Side-chain swaps in a nanobody designed against a hydrogenase maturation factor

The target was a hydrogenase maturation factor from Caballeronia, possibly a single domain of it.

Target sequence: MKRTYAYRGFSIVVETDAAIESSRKTTVGSTDGYFAIVQIATLEGEPITSPVRLTAFGERPFATEADTLMAGHSAGQRIIEDVLNADRDGQSDARK

Starting nanobody, numbered sequentially along the chain: QVQLAESGGGLVQAGGSLRLSCAASGRTVLFLYWGWFRQAPGKERDFVAGINGYSGDIYYADSVKGRFTITRDNYKNTLYLQMDSLKPEDTAVYYCKGYVFDSGRGSSYDVWGQGTLVTVSS

This is the structural model for those sequences.
């Protein structure tokens, strides 16, 4: 599944990637879950980051696609905030 | 590059407590994940506890839930693991791990500390 979000002048593209475990002894339902692939781009579609692969915890997949999309969207916003803060290092403060 | 350095390991009696620290230094990075793993002699490295840096959600392995507490101090850029009610089976080398986004590189990568030994005597 793939969703695109706009945030502070950037595009956040989140793609879910189904987890496939090589071990057949470990059974965690029909699907082993999902990883998020997060790409930040300009609104014109030019990537500004390499793709970012997210896990839930302990390097494990997210349980549902909904959780995966939500995590990817939240991480994308945090990445954009970090990018914008780095750009402000040499910029004068517009506030009084 | 970001570097992680663990401290606070040592020898402790069963039932005792220790607090591990993981200090981040070097480049400023965004921790998408910051957590602890451990490796007992002759075993694979196991997850202990972690924090997602984009949601603030905290996760514990079942074996440590209720005994260990993970926290982070954003001001000191340090991750902590408070370990209470220690058992001999908690004996391991404890590793700090971050999955970070580095805005200067435009990419994400894993970073590991060198580990700190915790020995719990019976």
């Amino acid at each position: 599944m793939k969703r695109t979000y706009a945030y502070r002048g950037f595009s956040i593209v989140v793609e879910t990637d189904a987890a496939i475990e090589s071990s057949r002894k470990t059974t965690v339902g029909s699907t082993d879950g999902y990883f998020a692939i997060v790409q930040i781009a300009t609104l014109e579609g030019e990537p500004i980051t390499s793709p970012v692969r997210l896990t839930a915890f302990g390097e494990r997949p997210f349980a549902t696609e909904a959780d995966t999309l939500m995590a990817g969207h939240s991480a994308g916003q945090r990445i954009i905030e970090d990018v914008l803060n780095a750009d402000r290092d040499g910029q004068s403060d517009a506030r009084k | 590059q970001v570097q992680l350095a663990e401290s606070g390991g040592g020898l402790v009696q069963a039932g005792g407590s220790l607090r591990l620290s993981c200090a981040a230094s070097g480049r400023t990075v965004l921790f998408l994940y910051w957590g602890w793993f451990r490796q007992a002699p002759g075993k694979e490295r196991d997850f202990v506890a972690g924090i997602n840096g984009y949601s603030g959600d905290i996760y514990y392995a079942d074996s440590v839930k209720g005994r260990f507490t993970i926290t982070r101090d954003n001001y000191k850029n340090t991750l902590y693991l408070q370990m209470d009610s220690l058992k001999p089976e908690d004996t391991a080398v404890y590793y700090c791990k971050g999955y970070v986004f580095d805005s200067g590189r435009g990419s994400s990568y894993d970073v590991w500390g060198q580990g700190t030994l915790v020995t719990v005597s019976s």

All structures and changes in binding described here were predicted by computer, and none was measured experimentally.

The first variant swapped L to V at position 32 in CDR1 and G to K at position 53 in CDR2. It was predicted to bind much worse than the starting nanobody, which remained the working design. L32 had rested against target L54, and the backbone of G53 had hydrogen-bonded to target R78. The variant could not be placed reliably, but a lysine beside that arginine may have been repelled.

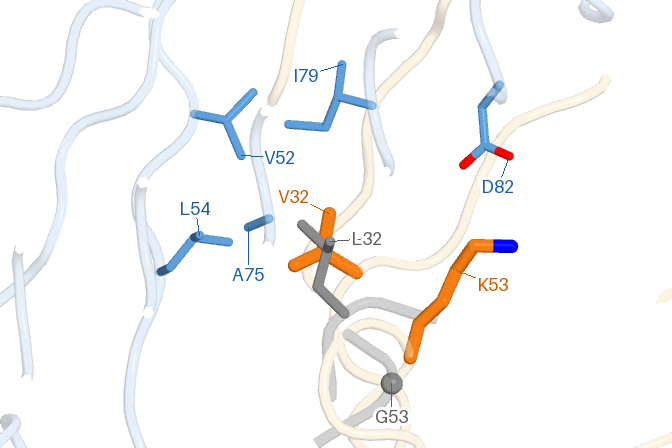
The L32V and G53K swaps near target V52, L54, A75, I79 and D82, with old side chains gray, new ones orange and target residues blue. These views use one predicted model apiece and draw its polar contacts as dashes; the text follows the consensus of the predictions, so the two can differ.

Swapping Y to K at position 54 and F to D at position 101 was predicted to impair binding severely. Y54 had lain along the target helix at A71, S74, A75 and R78, while F101 in CDR3 had covered target T49, V52, I79 and V83. No dependable pose emerged, plausibly because charges had replaced two rings on largely nonpolar surfaces.

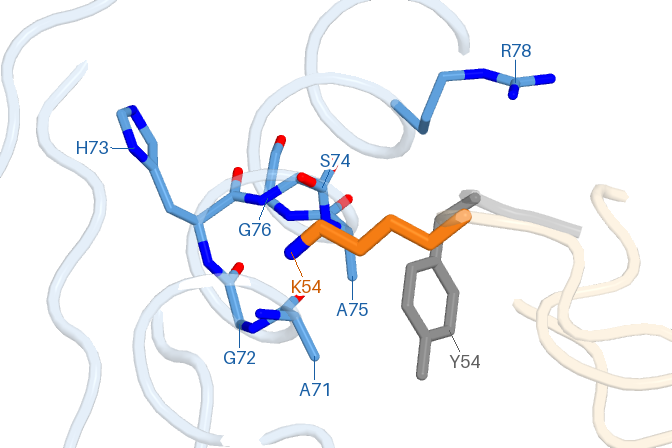
Y54K, overlaid on the earlier pose, beside target A71, S74, A75 and R78.

The next variant combined L to I at position 32, S to D at position 103 and S to F at position 107, and scored far below the working design. The original residues had met target L54, V83 and, faintly, S50, respectively. The new binding geometry was uncertain, although an aspartate would be expected to sit poorly against a valine and near target D82.

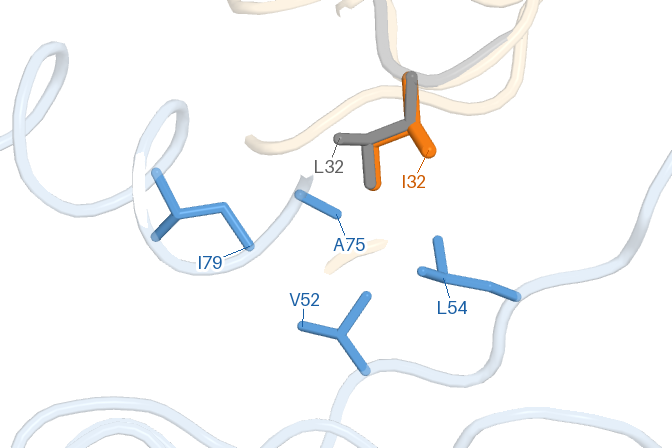
L32I, overlaid on the earlier pose, near target V52, L54, A75 and I79.

With F to L at position 101 and G to K at position 106, the nanobody was predicted to bind more weakly. Leucine retained only target I79 of the four residues the ring had covered, suggesting that it was too small for this patch. K106 still reached target S50 through its backbone, but CDR2 lost hydrogen bonds to target A56 and R78.

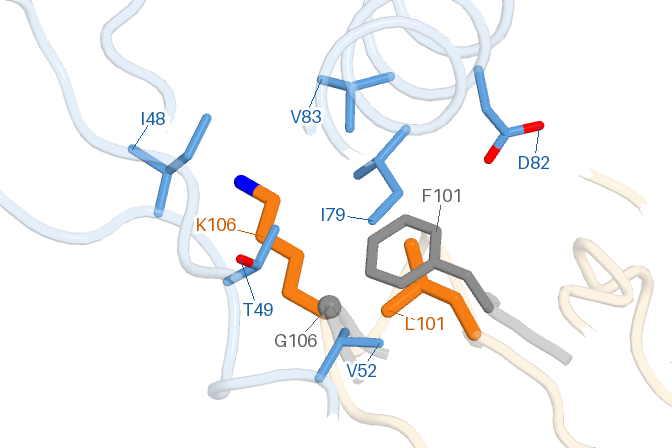
F101L and G106K, with target T49, V52, I79 and V83.

Another variant carried L to F at position 30, Y to L at position 33, N to L at position 52 and Y to F at position 99. It was predicted to bind worse. F30 kept target R78 but left I79 and D82, and L33 gave up a marginal contact with target F57 and G58. L52 and F99, lacking polar side-chain groups, lost hydrogen bonds to the target backbone at A56 and R53, respectively. The added hydrophobicity apparently did not make up for these losses.

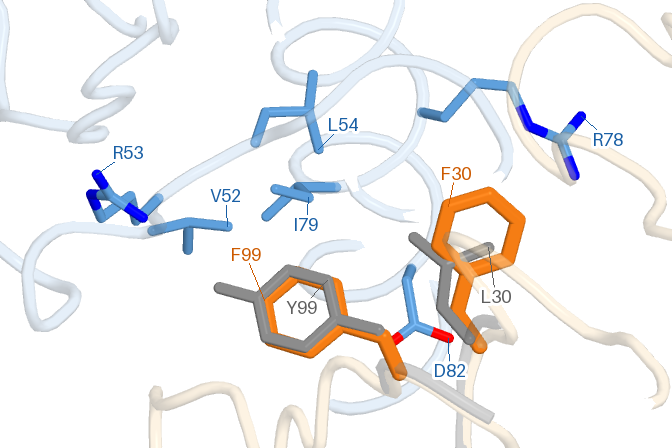
Y99F and L30F, with target V52, R53, R78, I79 and D82.

Swapping Y to N at position 54, S to E at position 103 and S to K at position 108 was predicted to weaken binding greatly. The model settled on no reliable arrangement. The swaps had removed the ring from the target helix and put long, charged side chains where serines had touched target V83 and V52, any of which could have been costly.

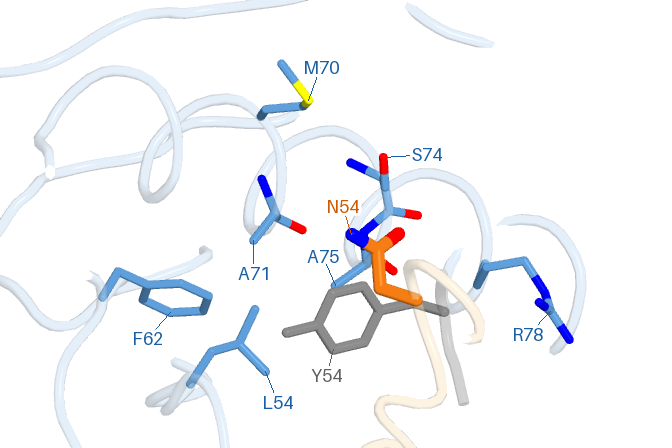
Y54N, overlaid on the earlier pose, near target A71, S74, A75 and R78.

The pairing of Y to N at position 59 with Y to W at position 99 scored far below the working design. Y59 had leaned on target F57, and Y99 had both contacted target V52 and R53 and bonded to the R53 backbone. Asparagine offers less packing surface and tryptophan cannot reproduce the tyrosine hydroxyl, though without a trustworthy pose both explanations remained tentative.

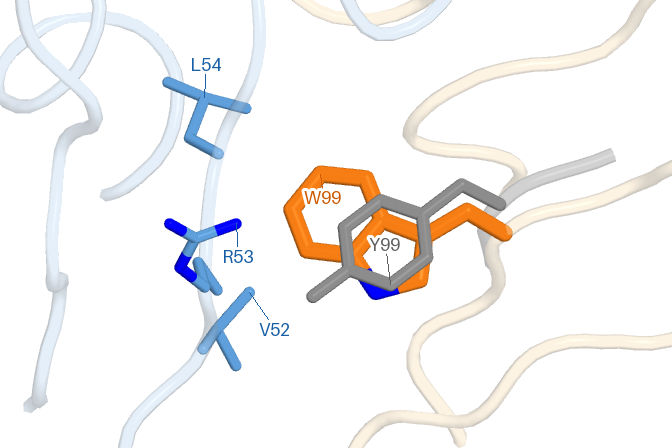
Y99W beside target V52, R53 and L54.

The following variant introduced Y to E at position 33, G to N at position 53, G to D at position 56 and Y to F at position 109. It was predicted to improve binding and became the working design. Where Y33 had only grazed the target loop, E33 lay against F57 and hydrogen-bonded to T55 and the G58 backbone. N53 preserved the backbone bond to target R78, D56 brought a complementary charge just within reach of that arginine, and F109 stayed clear of the target. These gains seemingly outweighed losses that included the salt bridge from binder K97 to target E59.

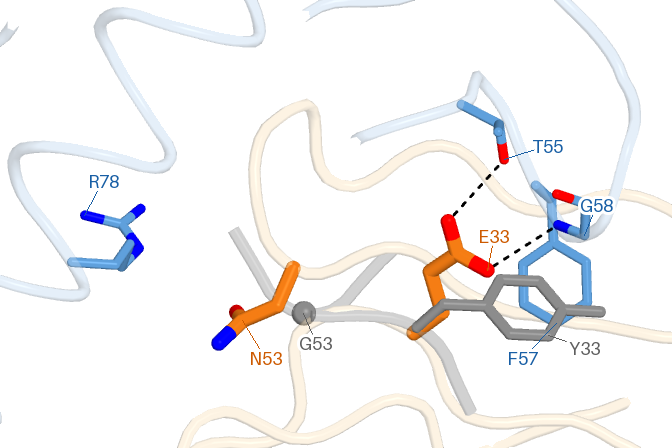
Y33E and G53N, with target T55, F57, G58 and R78.

Next came T to P at position 28, S to I at position 55 and R to S at position 105. This variant was predicted to bind more tightly, and all three swaps were carried forward. Only I55 made a new direct contact, settling its nonpolar side chain on target A71, while binder S107 gained a hydrogen bond to target S50. P28 and S105 had no persistent target contacts, so any contribution from them was presumably indirect.

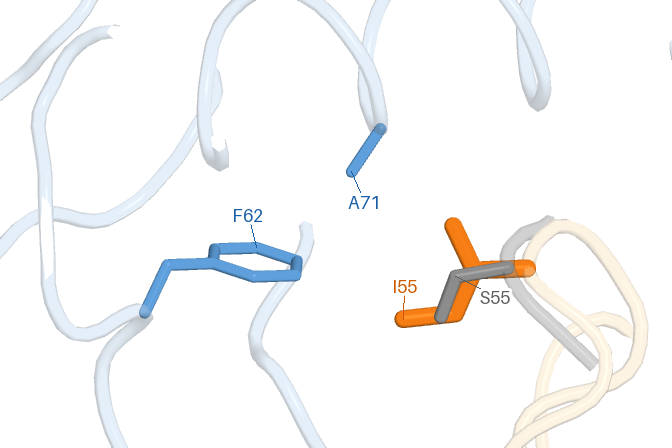
S55I beside target F62 and A71.

A variant with I to R at position 51, Y to S at position 54 and S to Y at position 108 was predicted to bind far worse. In the working design, Y54 contacted target L54, A71 and A75 and hydrogen-bonded to the T55 backbone and, through its own backbone, to S74. Serine kept only the A75 and S74 interactions. R51 remained peripheral, and the extensive new contacts of Y108 with target T49, S50, V52 and I79 did not rescue the combination.

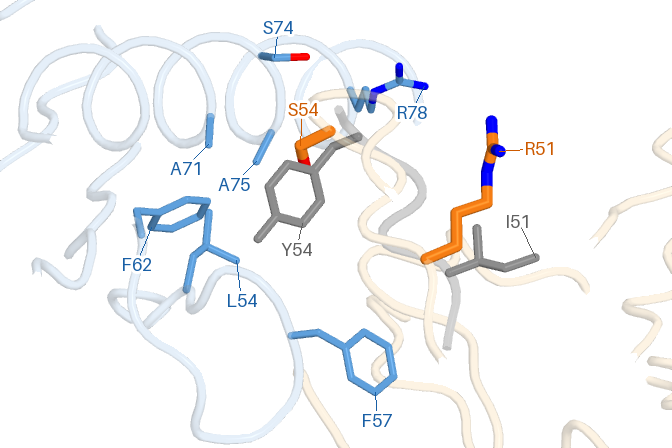
Y54S and I51R, with target L54, F57, A71, S74 and A75.

Swapping Y to I at position 54, D to Y at position 56, S to F at position 107 and S to R at position 108 was predicted to impair binding sharply. I54 still lay on the target helix but made neither of the tyrosine's hydrogen bonds. Y56 forfeited the salt bridge that D56 had by then formed with target R78, and F107 lost the bond to target S50. R108 bonded to the backbone of target R53, but binder Y99 ceased to do so, suggesting competition for that site.

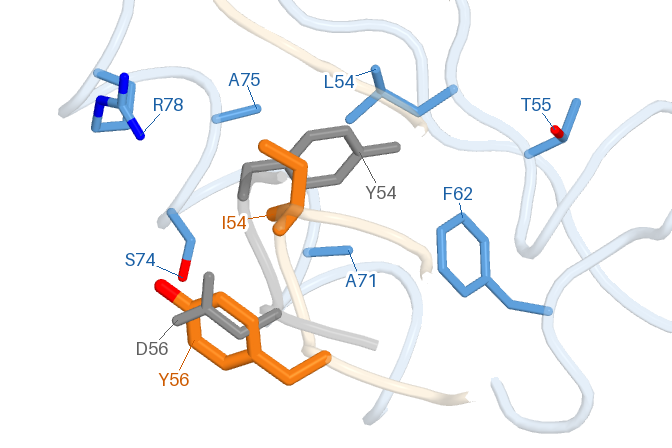
Y54I and D56Y, with target L54, T55, A71, S74, A75 and R78.

The combination of L to V at position 30, N to S at position 52 and F to M at position 101 scored far below the working design. V30 exchanged target R78 and I79 for V83, and M101 no longer touched target V52. S52, perhaps too short, lost the bonds to the target backbone at T55 and A56. Binder E33 also lost its hydrogen bonds to that loop.

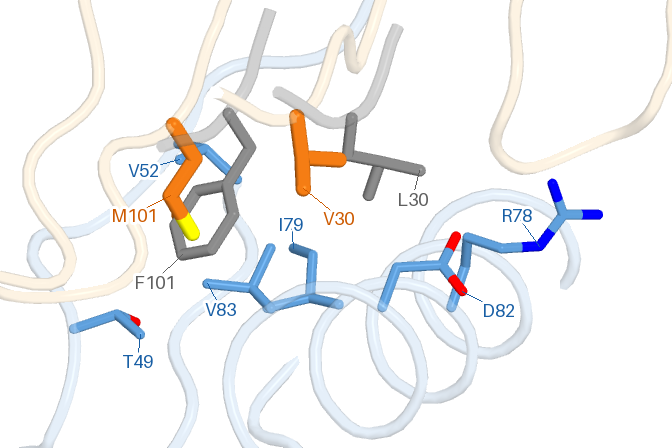
F101M and L30V, with target T49, V52, R78, I79, D82 and V83.

The subsequent variant made the swaps I to T at position 51, Y to F at position 54, F to M at position 101 and S to D at position 108. It was predicted to bind much more weakly. F54 packed broadly but lacked the hydroxyl that had reached the target T55 backbone, hinting that a ring alone was insufficient. M101 retained only target T49 and I79, D108 placed a charge against target V52, and T51 stayed at the margin.

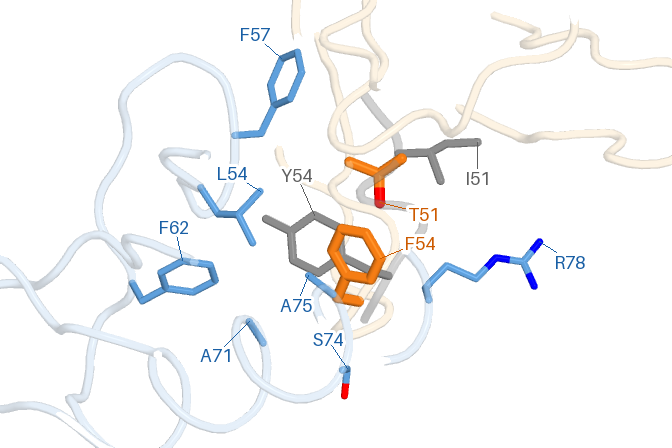
Y54F and I51T, with target L54, F57, A71, S74, A75 and R78.

Swapping L to I at position 30, Y to V at position 54, Y to W at position 99 and F to L at position 101 was predicted to weaken binding drastically. No credible complex resulted. All four original residues had made substantial contacts, and both tyrosines had bonded to the target backbone, so the loss could not be assigned to one site.

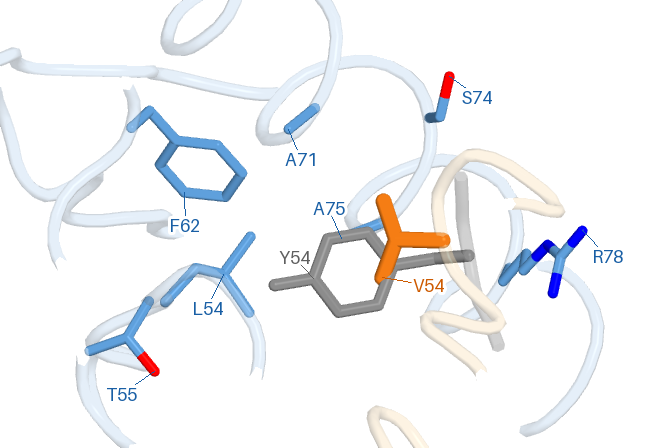
Y54V beside target L54, T55, A71, S74 and A75.

With L to I at position 30, Y to H at position 59 and S to E at position 107, the nanobody was predicted to bind much worse. I30 touched target D82 but not R78 or I79, suggesting that leucine's shape mattered as well as its hydrophobicity. H59 kept target F57 but lost A56, while E107 maintained the bond to target S50. Binder E33 also lost its interactions with target F57 and G58.

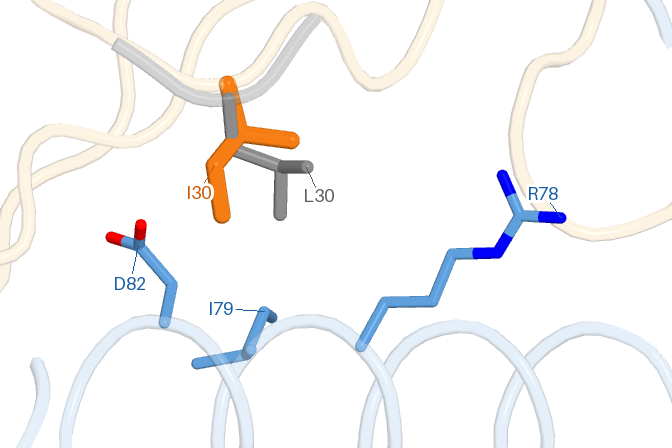
L30I beside target R78, I79 and D82.

Swapping S to Y at position 103 and S to K at position 108 gave a variant that scored far below the working design. Y103 spread from target V83 onto T49, I79 and D82, and K108 traded target V52 for a bond to the R53 backbone. However, the nanobody shifted, and binder E33 and N52 lost bonds to target T55 and A56. The larger side chains may have made their contacts at the expense of the overall fit.

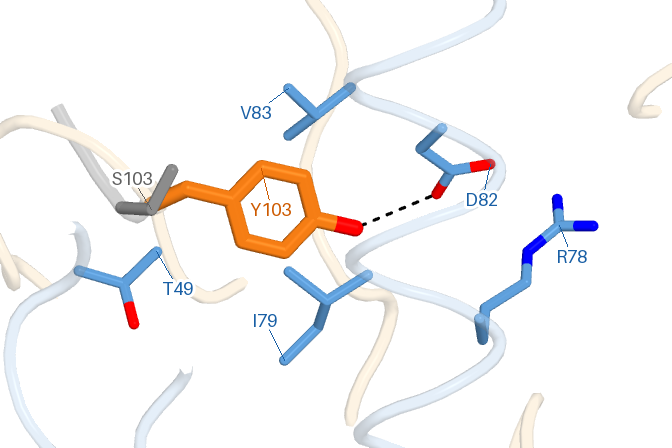
S103Y near target T49, I79, D82 and V83, with the old binder overlaid on the new pose.

A further variant contained L to P at position 32, S to E at position 103 and S to T at position 108. It was predicted to impair binding greatly, and its placement was unresolved. L32 had only brushed target V52, L54 and I79, but proline could have distorted CDR1. Glutamate again put a charge where serine had met target V83, and threonine added a branch beside target V52.

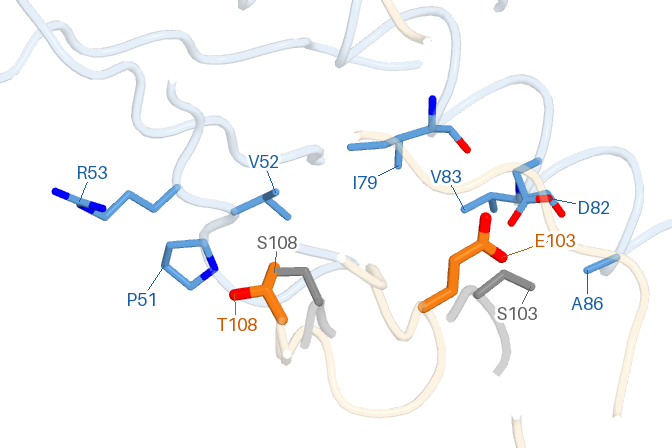
S103E and S108T, overlaid on the earlier pose, near target V52, D82 and V83.

Swapping S to T at position 107 and S to A at position 108 was predicted to strengthen binding, and both were retained. T107 lost the hydrogen bond to target S50 and only skimmed that residue, while A108 preserved the contact with target V52. A small nonpolar side chain may suit the valine better, but the contacts did not clearly explain the gain.

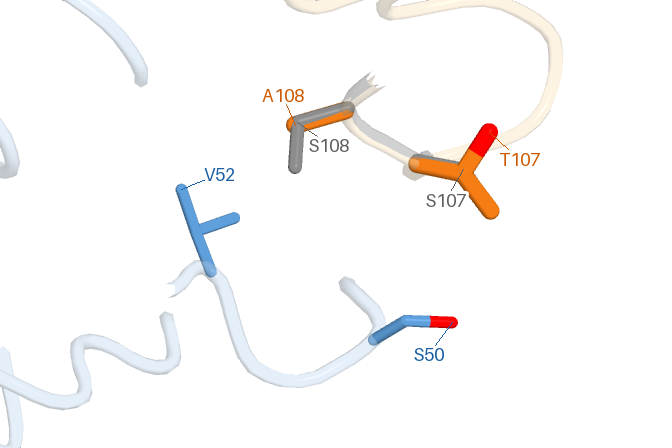
S108A and S107T beside target S50 and V52.

This last variant was the best overall, scoring far above the starting nanobody with a confidently modelled interface. It carried the swaps T28P, Y33E, G53N, S55I, G56D, R105S, S107T, S108A and Y109F.

Final sequence: QVQLAESGGGLVQAGGSLRLSCAASGRPVLFLEWGWFRQAPGKERDFVAGINNYIDDIYYADSVKGRFTITRDNYKNTLYLQMDSLKPEDTAVYYCKGYVFDSGSGTAFDVWGQGTLVTVSS

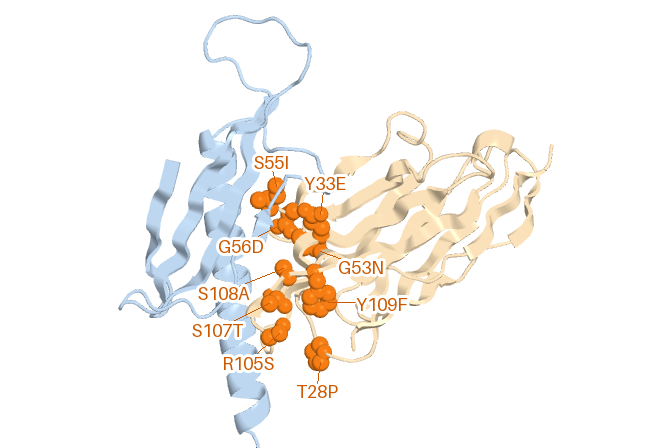
The final complex, with the target pale blue, the binder pale orange and side chains that differ from the start shown as orange spheres.

Because swaps always came in groups, the preferences at individual positions remained inferences. The predictions favored a nonpolar core, with binder F101 across target T49, V52, I79 and V83, binder L30 along target R78, I79 and D82, and binder Y54 on target L54, F62, A71 and A75, flanked by I55 on target A71. They also favored side chains that hydrogen-bond to the exposed target backbone: Y99 to R53, Y54 to T55, N52 to T55 and A56, and E33 to G58. Target F57 was well served by binder Y59 and the framework residues F37 and F47, and target R78 by an acidic side chain at binder position 56.

Against target V83 and V52, the predictions favored small, uncharged residues at binder positions 103 and 108. They argued against charge or bulk at those two sites, a positive charge beside target R78, and even conservative replacements of binder L30, Y54, Y99 or F101.